Client: The target is a type VI secretion protein from Alcaligenaceae: MKQPVRISFVFLFAALAACTSAPSPQAADALQQVRDEYAASQFGAVARTVATSDALATAPTPMRVEALKLQAFSYCVIGYRQLCEDSFARILQLQPSFELAPNETGHPQWGPAFRSAKAAQVH

The starting nanobody, numbered sequentially along its chain, is: DVQLVESGGGVVQPGGSLRLSCVASGYPINRFVLGWYRQAPGKEREKVAHIFFGDDTDYADSAKGRFTISRDESKNTVYLQMNSLRPEDTAAYYCRAAELTARIGYWGQGTLVTVSS

Backbone model:
């Protein structure tokens, strides 16, 4: 008669898996470590963690961009202007439309570095 | 292309010392986070130490107080001084150079360290 229902909620597991761009646990942990290091003003550690994390290097673009932004900020704050610009250039390769947030653009160190990286992008 | 060549591995008794060297070619080492990793038989590769420019260093808990990472930019070389060696330090040791802007890095071929009596 009516056996309609046996539907496919086993496919909720497929829906979990269908977030195929979902970050690995290792990438999520690495990004959280970067955030914690940045909040603690451990700028050398931020830069090192971002550079050496294979999980972040292959993470979804939003996570890579956040990690690289915190790395750029850290490089600029500790006086490595060229590395700061290089980190922004890497962001712009991943996401050409990237902009600093309004409360970030005016910073005396990374504001100018971002504008330099953006100007080099158009060539 | 960047190439990394390790040397200085060998057989040593417990409590002994070794100094590993890694010579880089193809790019100046001051453009990398440099590190040493190791892999014992049947185990996952693990970090031993990193060095960043400005002599910012980071050590695994198992290495702290016994191992020292250092570099000589004029020789394009990174070192691992290993003191007070223990049998559990037996592993293949790998040099790594990670680009400062978050790319997958470069690996050496490895050098074997055996600590046994």
């Amino acid at each position: 008669m009516k056996q309609p229902v046996r539907i496919s909620f086993v496919f909720l597991f497929a829906a979990l898996a269908a977030c195929t761009s979902a970050p690995s646990p290792q990438a999520a942990d690495a990004l959280q470590q970067v955030r914690d290091e940045y909040a603690a003003s451990q700028f050398g550690a931020v830069a090192r963690t971002v550079a050496t994390s294979d999980a972040l290097a292959t993470a979804p673009t939003p996570m890579r961009v956040e990690a690289l932004k915190l790395q750029a900020f850290s490089y600029c704050v500790i006086g490595y202007r060229q590395l700061c610009e290089d980190s922004f250039a890497r962001i712009l390769q991943l996401q050409p439309s990237f902009e600093l947030a309004p409360n970030e653009t005016g910073h005396p160190q990374w504001g100018p570095a971002f504008r330099s990286a953006k100007a080099a992008q158009v060539h | 292309d960047v190439q990394l060549v390790e040397s200085g591995g060998g057989v040593v008794q417990p409590g002994g010392s070794l100094r590993l060297s890694c010579v880089a070619s193809g790019y100046p080492i001051n453009r990398f986070v440099l590190g040493w990793y190791r892999q014992a038989p049947g185990k996952e590769r693990e970090k031993v130490a990193h060095i960043f420019f400005g002599d910012d260093t980071d050590y695994a808990d198992s290495a702290k107080g016994r191992f020292t990472i250092s570099r000589d930019e004029s020789k394009n070389t990174v070192y691992l001084q290993m003191n007070s060696l223990r049998p559990e330090d037996t592993a293949a040791y790998y040099c790594r150079a990670a680009e400062l802007t978050a790319r997958i890095g470069y690996w050496g071929q490895g050098t074997l360290v055996t600590v046994s009596s």

Consultant: All structures and changes in binding here are computed, and none is confirmed by measurement.

Client: What do F53W, D56H and T57W in the binder's CDR2 do?

Consultant: The modelled interaction gets much weaker. Binder Phe53 lies against target Tyr75, Tyr80 and Leu83, Asp56 forms a salt bridge with target Arg48, and Thr57 grazes that arginine. The mutant has no reliable pose, so added bulk and lost charge are only possible causes.

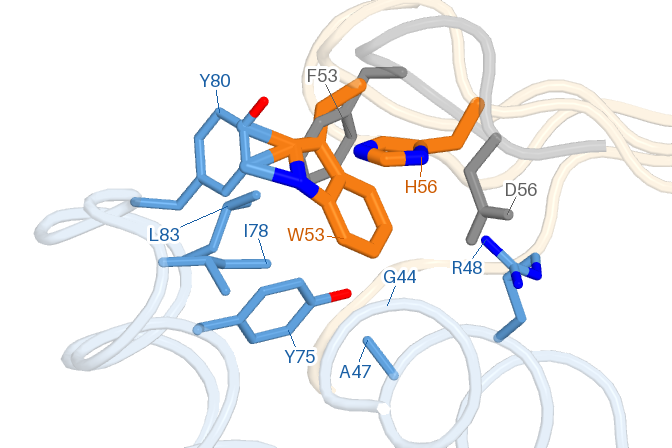
F53W and D56H near target Arg48, Tyr75, Tyr80 and Leu83, with old side chains gray, new ones orange and target residues blue. Each close-up shows one of several predicted models, with close polar atoms joined by dashes; only those that persist from model to model count as bonds in the text.

Client: What about F52I in CDR2 with E99S in CDR3?

Consultant: This mutant is less likely to bind, by the model. Binder Phe52 rests on target Gly44, Ala47 and Tyr75, while Glu99 only brushes target Ala51 and Arg90. The new complex is too uncertain to show which change matters.

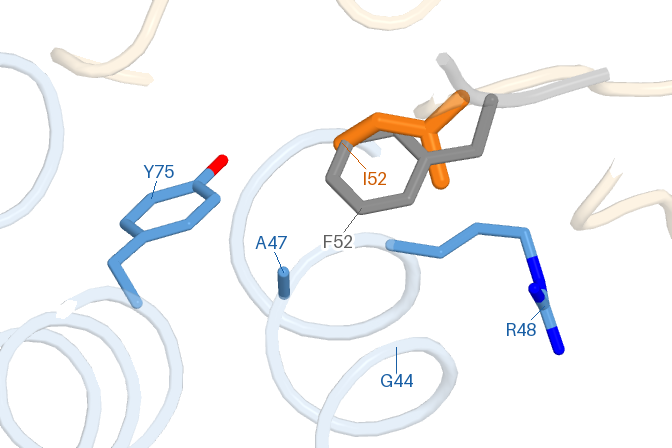
F52I beside target Gly44, Ala47, Arg48 and Tyr75.

Client: And V33I in CDR1 with D56Y?

Consultant: Predicted binding weakens sharply. Binder Val33 sits against target Arg48 and Thr52, where isoleucine may be too large, and tyrosine cannot supply Asp56's charge to Arg48. Without a dependable pose, both explanations are tentative.

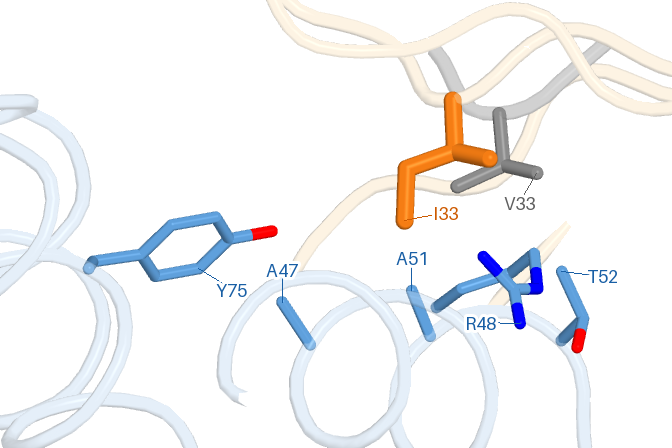
V33I near target Arg48, Ala51 and Thr52.

Client: How do G54M, R96A and A98V fare?

Consultant: The modelled interaction gets weaker. Binder Gly54 has no lasting contact, and Ala98 rests on target Thr52. Arg96, in CDR3, hydrogen-bonds to the Thr52 backbone and pairs with target Asp54. Alanine can do neither, a plausible cost, but the mutant's placement is uncertain and the changes come together.

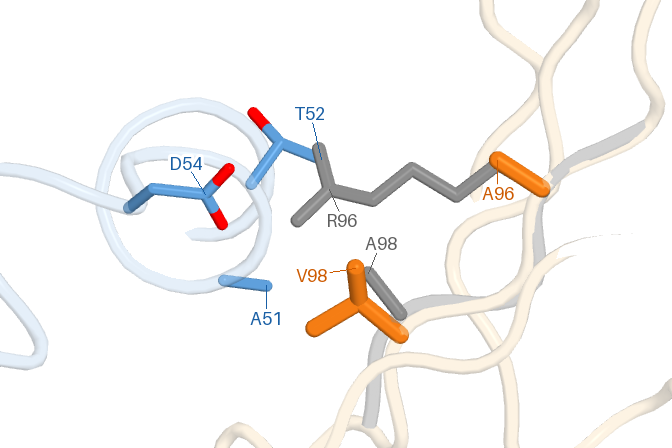
R96A and A98V, laid onto the earlier design's pose, near target Ala51, Thr52 and Asp54.

Client: What happens with G54E, E99S and R103F?

Consultant: The model makes this mutant more likely to bind, and it becomes the current lead. Binder Arg103 sat near target Arg90, positive against positive. Phe103 instead settles against target Val50, Leu56, Ala57, Arg64 and Leu68, a largely hydrophobic patch suited to an aromatic ring. Binder Glu54 adds a hydrogen bond to target Tyr80, while Ser99 just skims Ala51. Trading repulsion for burial probably helps, though no change is isolated.

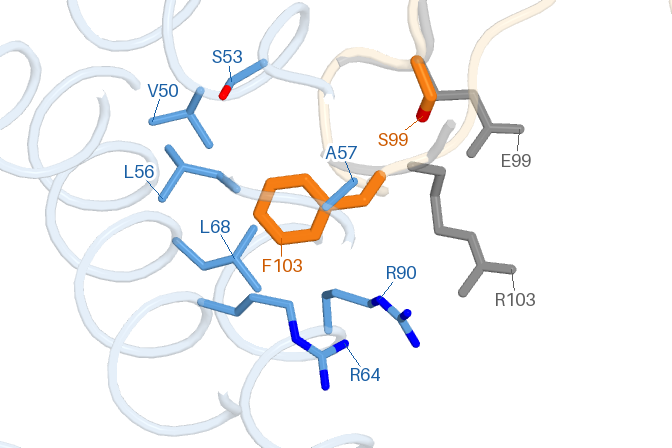
R103F and E99S with target Val50, Leu56, Ala57, Arg64, Leu68 and Arg90.

Client: From there, what about S99Q, L100E and F103V, all in CDR3?

Consultant: By the model, binding becomes far less likely, and no convincing pose emerges. Binder Ser99 contributes little contact, but Leu100 leans on target Leu83 and hydrogen-bonds through its backbone to Gln71 and Tyr75. Glutamate would bring charge to that greasy spot, and valine would probably cover less of the patch under Phe103.

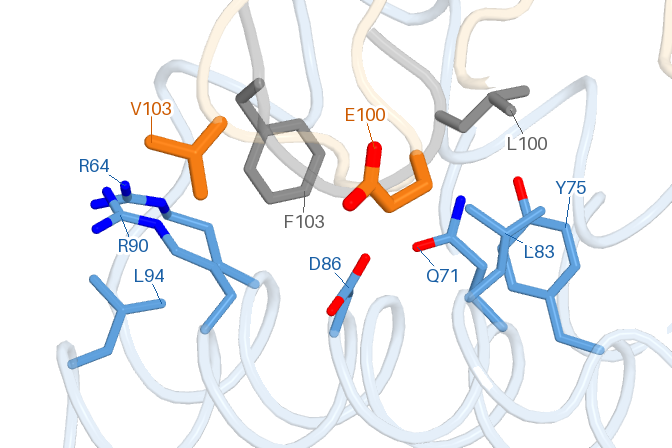
F103V and L100E near target Arg64, Gln71, Tyr75 and Leu83.

Client: And L100M alone?

Consultant: The modelled interaction is about the same, so the current lead keeps Leu100. Methionine preserves the backbone bonds to target Gln71 and Tyr75 and the contact with Leu83. A flexible hydrophobic chain of similar size seems to do the same job.

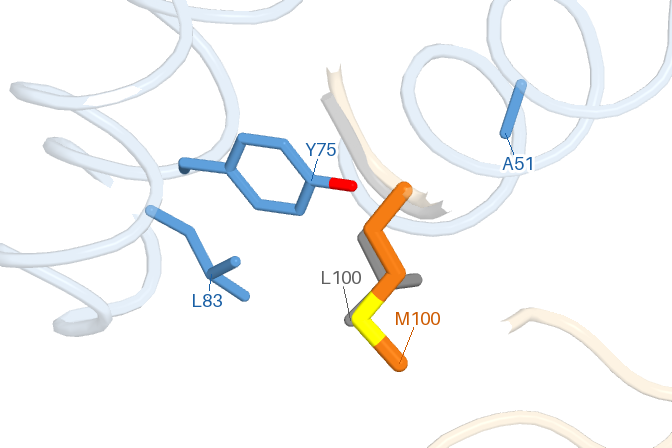
L100M beside target Ala51, Tyr75 and Leu83.

Client: What does R96N with L100F give?

Consultant: A much weaker modelled interaction. Asparagine lacks the reach and charge that binder Arg96 uses at target Thr52 and Asp54, and a rigid ring may fit poorly where Leu100 meets target Leu83. The pose is unresolved, so either could be responsible.

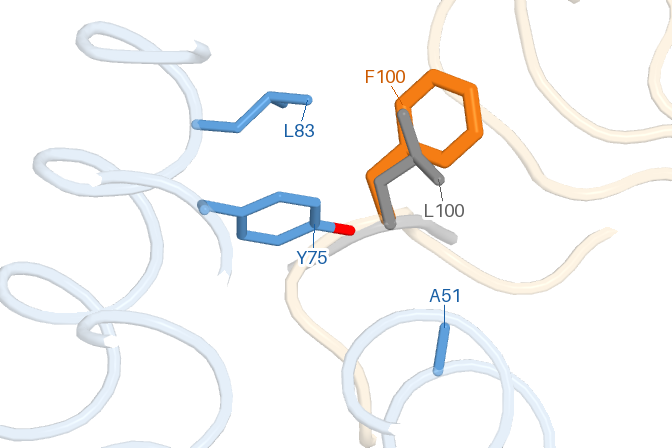
L100F near target Ala51, Tyr75 and Leu83.

Client: How about A98D and A102E in CDR3?

Consultant: This mutant is more likely to bind, by the model, and takes over as the current lead. Binder Ala102 hardly reached target Arg90, whereas Glu102 forms a salt bridge with it. Asp98 keeps alanine's contact with target Thr52 and adds Ala51, although binder Arg96 lets go of Thr52. The new charge pair is a likely contributor, but its share cannot be separated from Asp98's.

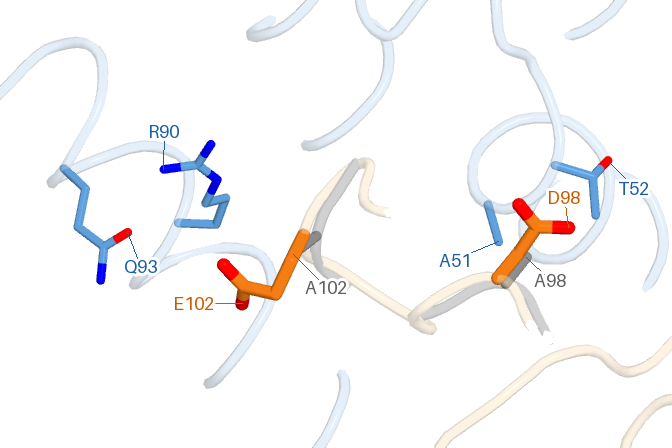
A98D and A102E with target Ala51, Thr52 and Arg90.

Client: What about S99T with L100I?

Consultant: The modelled interaction gets weaker. Binder Thr99 grazes target Ala51 just as serine does. Ile100 touches target Tyr75 but loses the backbone bond to it and the contact with Leu83, keeping the bond to Gln71. Branching close to the backbone may disturb the loop's fit.

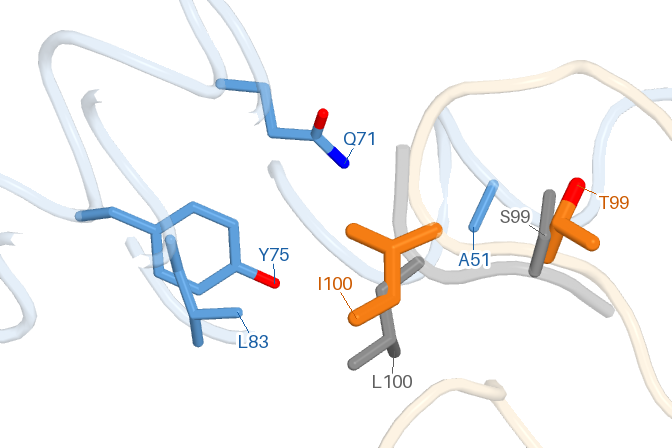
L100I and S99T near target Ala51, Gln71, Tyr75 and Leu83.

Client: And S99W, T101N and E102D?

Consultant: Binding is much less likely, by the model. Binder Thr101 rests on target Asp86 and Ser87; Asn101 stays on Asp86 and hydrogen-bonds to Ser87 and the Leu83 backbone. Asp102 still pairs with target Arg90, and Trp99 only skims Ala51. Binder Phe52 slips off target Gly44, but the contacts do not explain so large a loss.

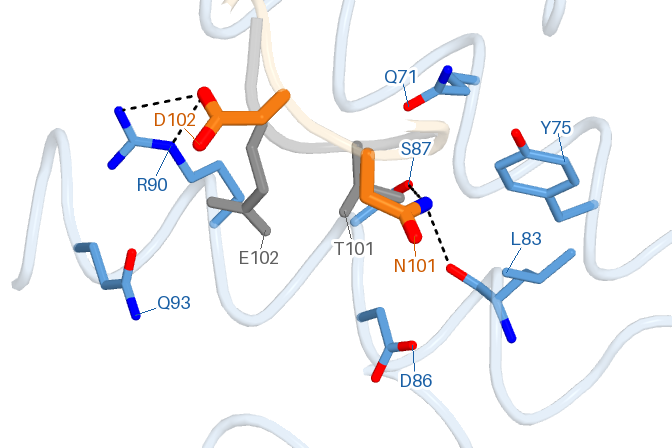
T101N and E102D with target Leu83, Asp86, Ser87 and Arg90.

Client: What does H50W in CDR2 do?

Consultant: It weakens the modelled interaction. Binder His50 sits against target Thr52, while tryptophan finds no lasting contact, and binder Asp98 loses target Ala51. The larger ring apparently cannot use histidine's spot.

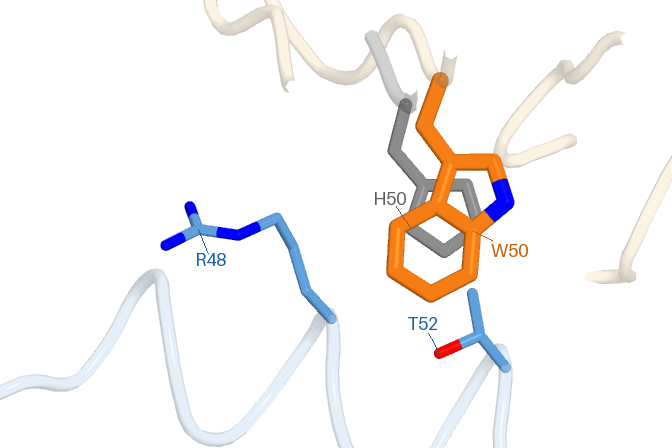
H50W near target Arg48 and Thr52.

Client: And L100V?

Consultant: The model rates it less likely to bind. Binder Val100 keeps the backbone bond to target Gln71 but loses the one to Tyr75, along with the Leu83 contact. Binder Phe52 also leaves target Gly44 and Arg48. This single change echoes isoleucine, suggesting that position 100 needs reach without early branching.

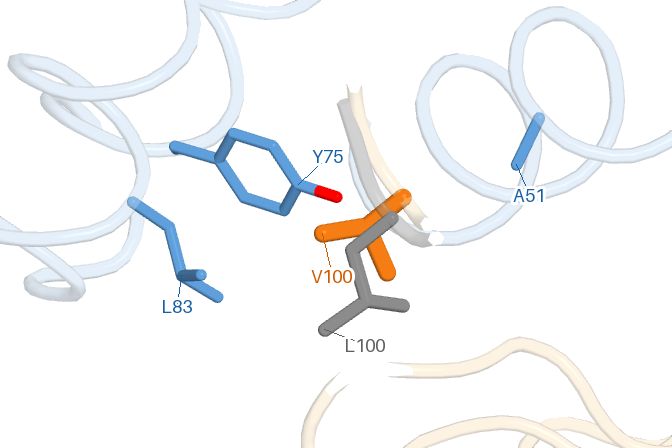
L100V beside target Ala51, Tyr75 and Leu83.

Client: What happens with D56N and E102A?

Consultant: The modelled interaction gets weaker. Binder Asn56 loses aspartate's salt bridge to target Arg48, and Ala102 loses glutamate's to Arg90. Asparagine is nearly aspartate's shape, so charge appears to hold that contact, though the cost of each change is unknown.

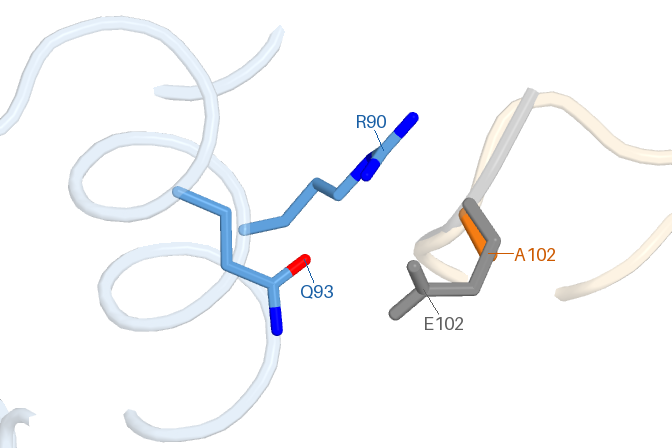
E102A near target Arg90 and Gln93.

Client: How does T101Q with E102D fare?

Consultant: It is far less likely to bind, by the model, with no trustworthy pose. Glutamine is longer than binder Thr101, which fits against target Asp86 and Ser87, and aspartate shortens Glu102's reach toward Arg90. Both mutants carrying E102D do badly, but both also replace Thr101, so the cause stays open.

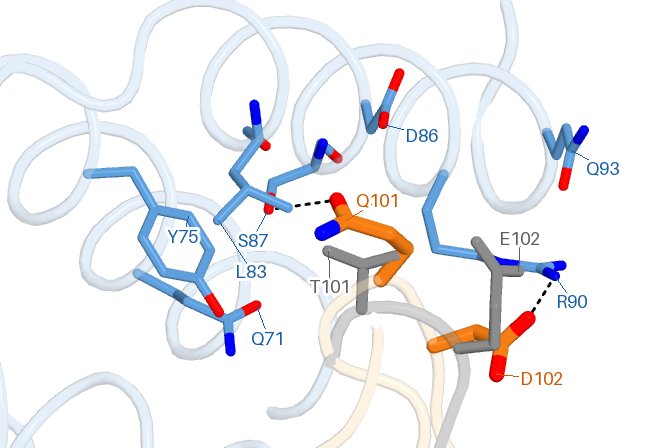
T101Q and E102D near target Asp86, Ser87 and Arg90.

Client: What about V33T?

Consultant: The modelled interaction gets much weaker. Binder Val33 nestles against target Arg48 and Thr52, whereas threonine only brushes Ala51 and Thr52. Binder His50, Phe52 and Phe53 lose their contacts with target Thr52, Gly44 and Leu83, respectively. Threonine swaps a methyl for a hydroxyl at similar size, so this spot seems to need a nonpolar group.

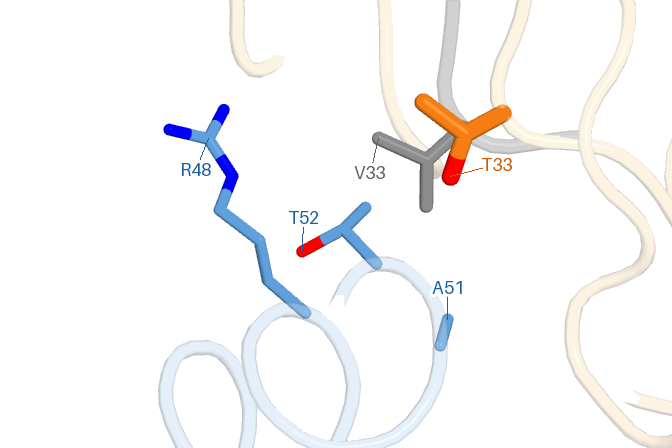
V33T beside target Arg48, Ala51 and Thr52.

Client: And F52I on its own?

Consultant: This mutant is more likely to bind, by the model, and becomes the current lead. Binder Phe52 touched target Gly44, Ala47, Arg48 and Tyr75; isoleucine keeps only Ala47. Meanwhile binder Phe53 trades target Leu83 for Ile78, Asp58 regains target Arg48, and Leu100 closes on Tyr75. The smaller side chain may let its neighbors settle. F52I with E99S did worse in the starting design, and Ser99 is present here too, so the benefit seems to depend on the other changes carried forward.

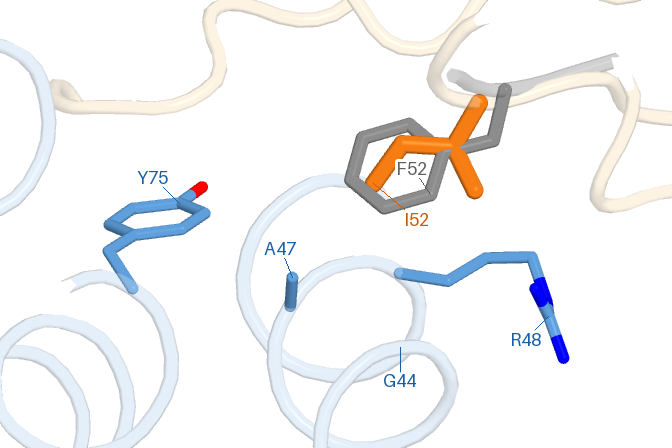
F52I with target Gly44, Ala47, Arg48 and Tyr75.

Client: Which design is best overall?

Consultant: That one, carrying F52I, G54E, A98D, E99S, A102E and R103F. It has a confident pose and is far more likely to bind than the start, by the model.

Its sequence is: DVQLVESGGGVVQPGGSLRLSCVASGYPINRFVLGWYRQAPGKEREKVAHIIFEDDTDYADSAKGRFTISRDESKNTVYLQMNSLRPEDTAAYYCRADSLTEFIGYWGQGTLVTVSS

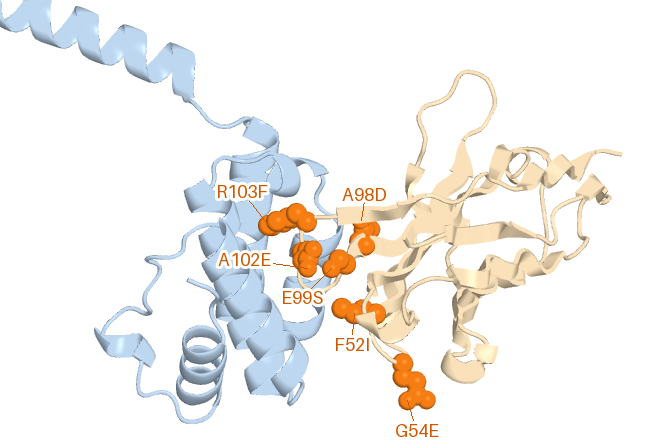
The final complex, with the target pale blue, the binder pale orange and side chains that differ from the start as orange spheres.

Client: What does this target want from a binder?

Consultant: The predictions favor hydrophobic contacts flanked by complementary charges. Binder Phe103 covers the target patch around Val50, Leu56 and Leu68, and Phe53 meets Tyr75, Ile78 and Tyr80. Position 100 suits leucine or methionine, reaching target Leu83 while its backbone bonds to Gln71 and Tyr75. Small, nonpolar Val33 and compact His50 fit against target Thr52, and in this setting isoleucine is preferred to phenylalanine at binder position 52.

Among the charges, binder Asp56 pairs with target Arg48, Arg96 with target Asp54, and Arg31 with target Asp86, though Arg31 is never varied. Binder Glu102 lies against target Arg90, but its salt bridge, like Glu54's bond to Tyr80, is not evident in the final model.

The predictions argue against a polar residue at binder position 33, tryptophan at 50 and early branching at 100. Less directly, since the evidence comes from combined changes, they disfavor removing the charges at 56 and 96, replacing Thr101 while shortening Glu102, and placing a positive side chain beside target Arg90.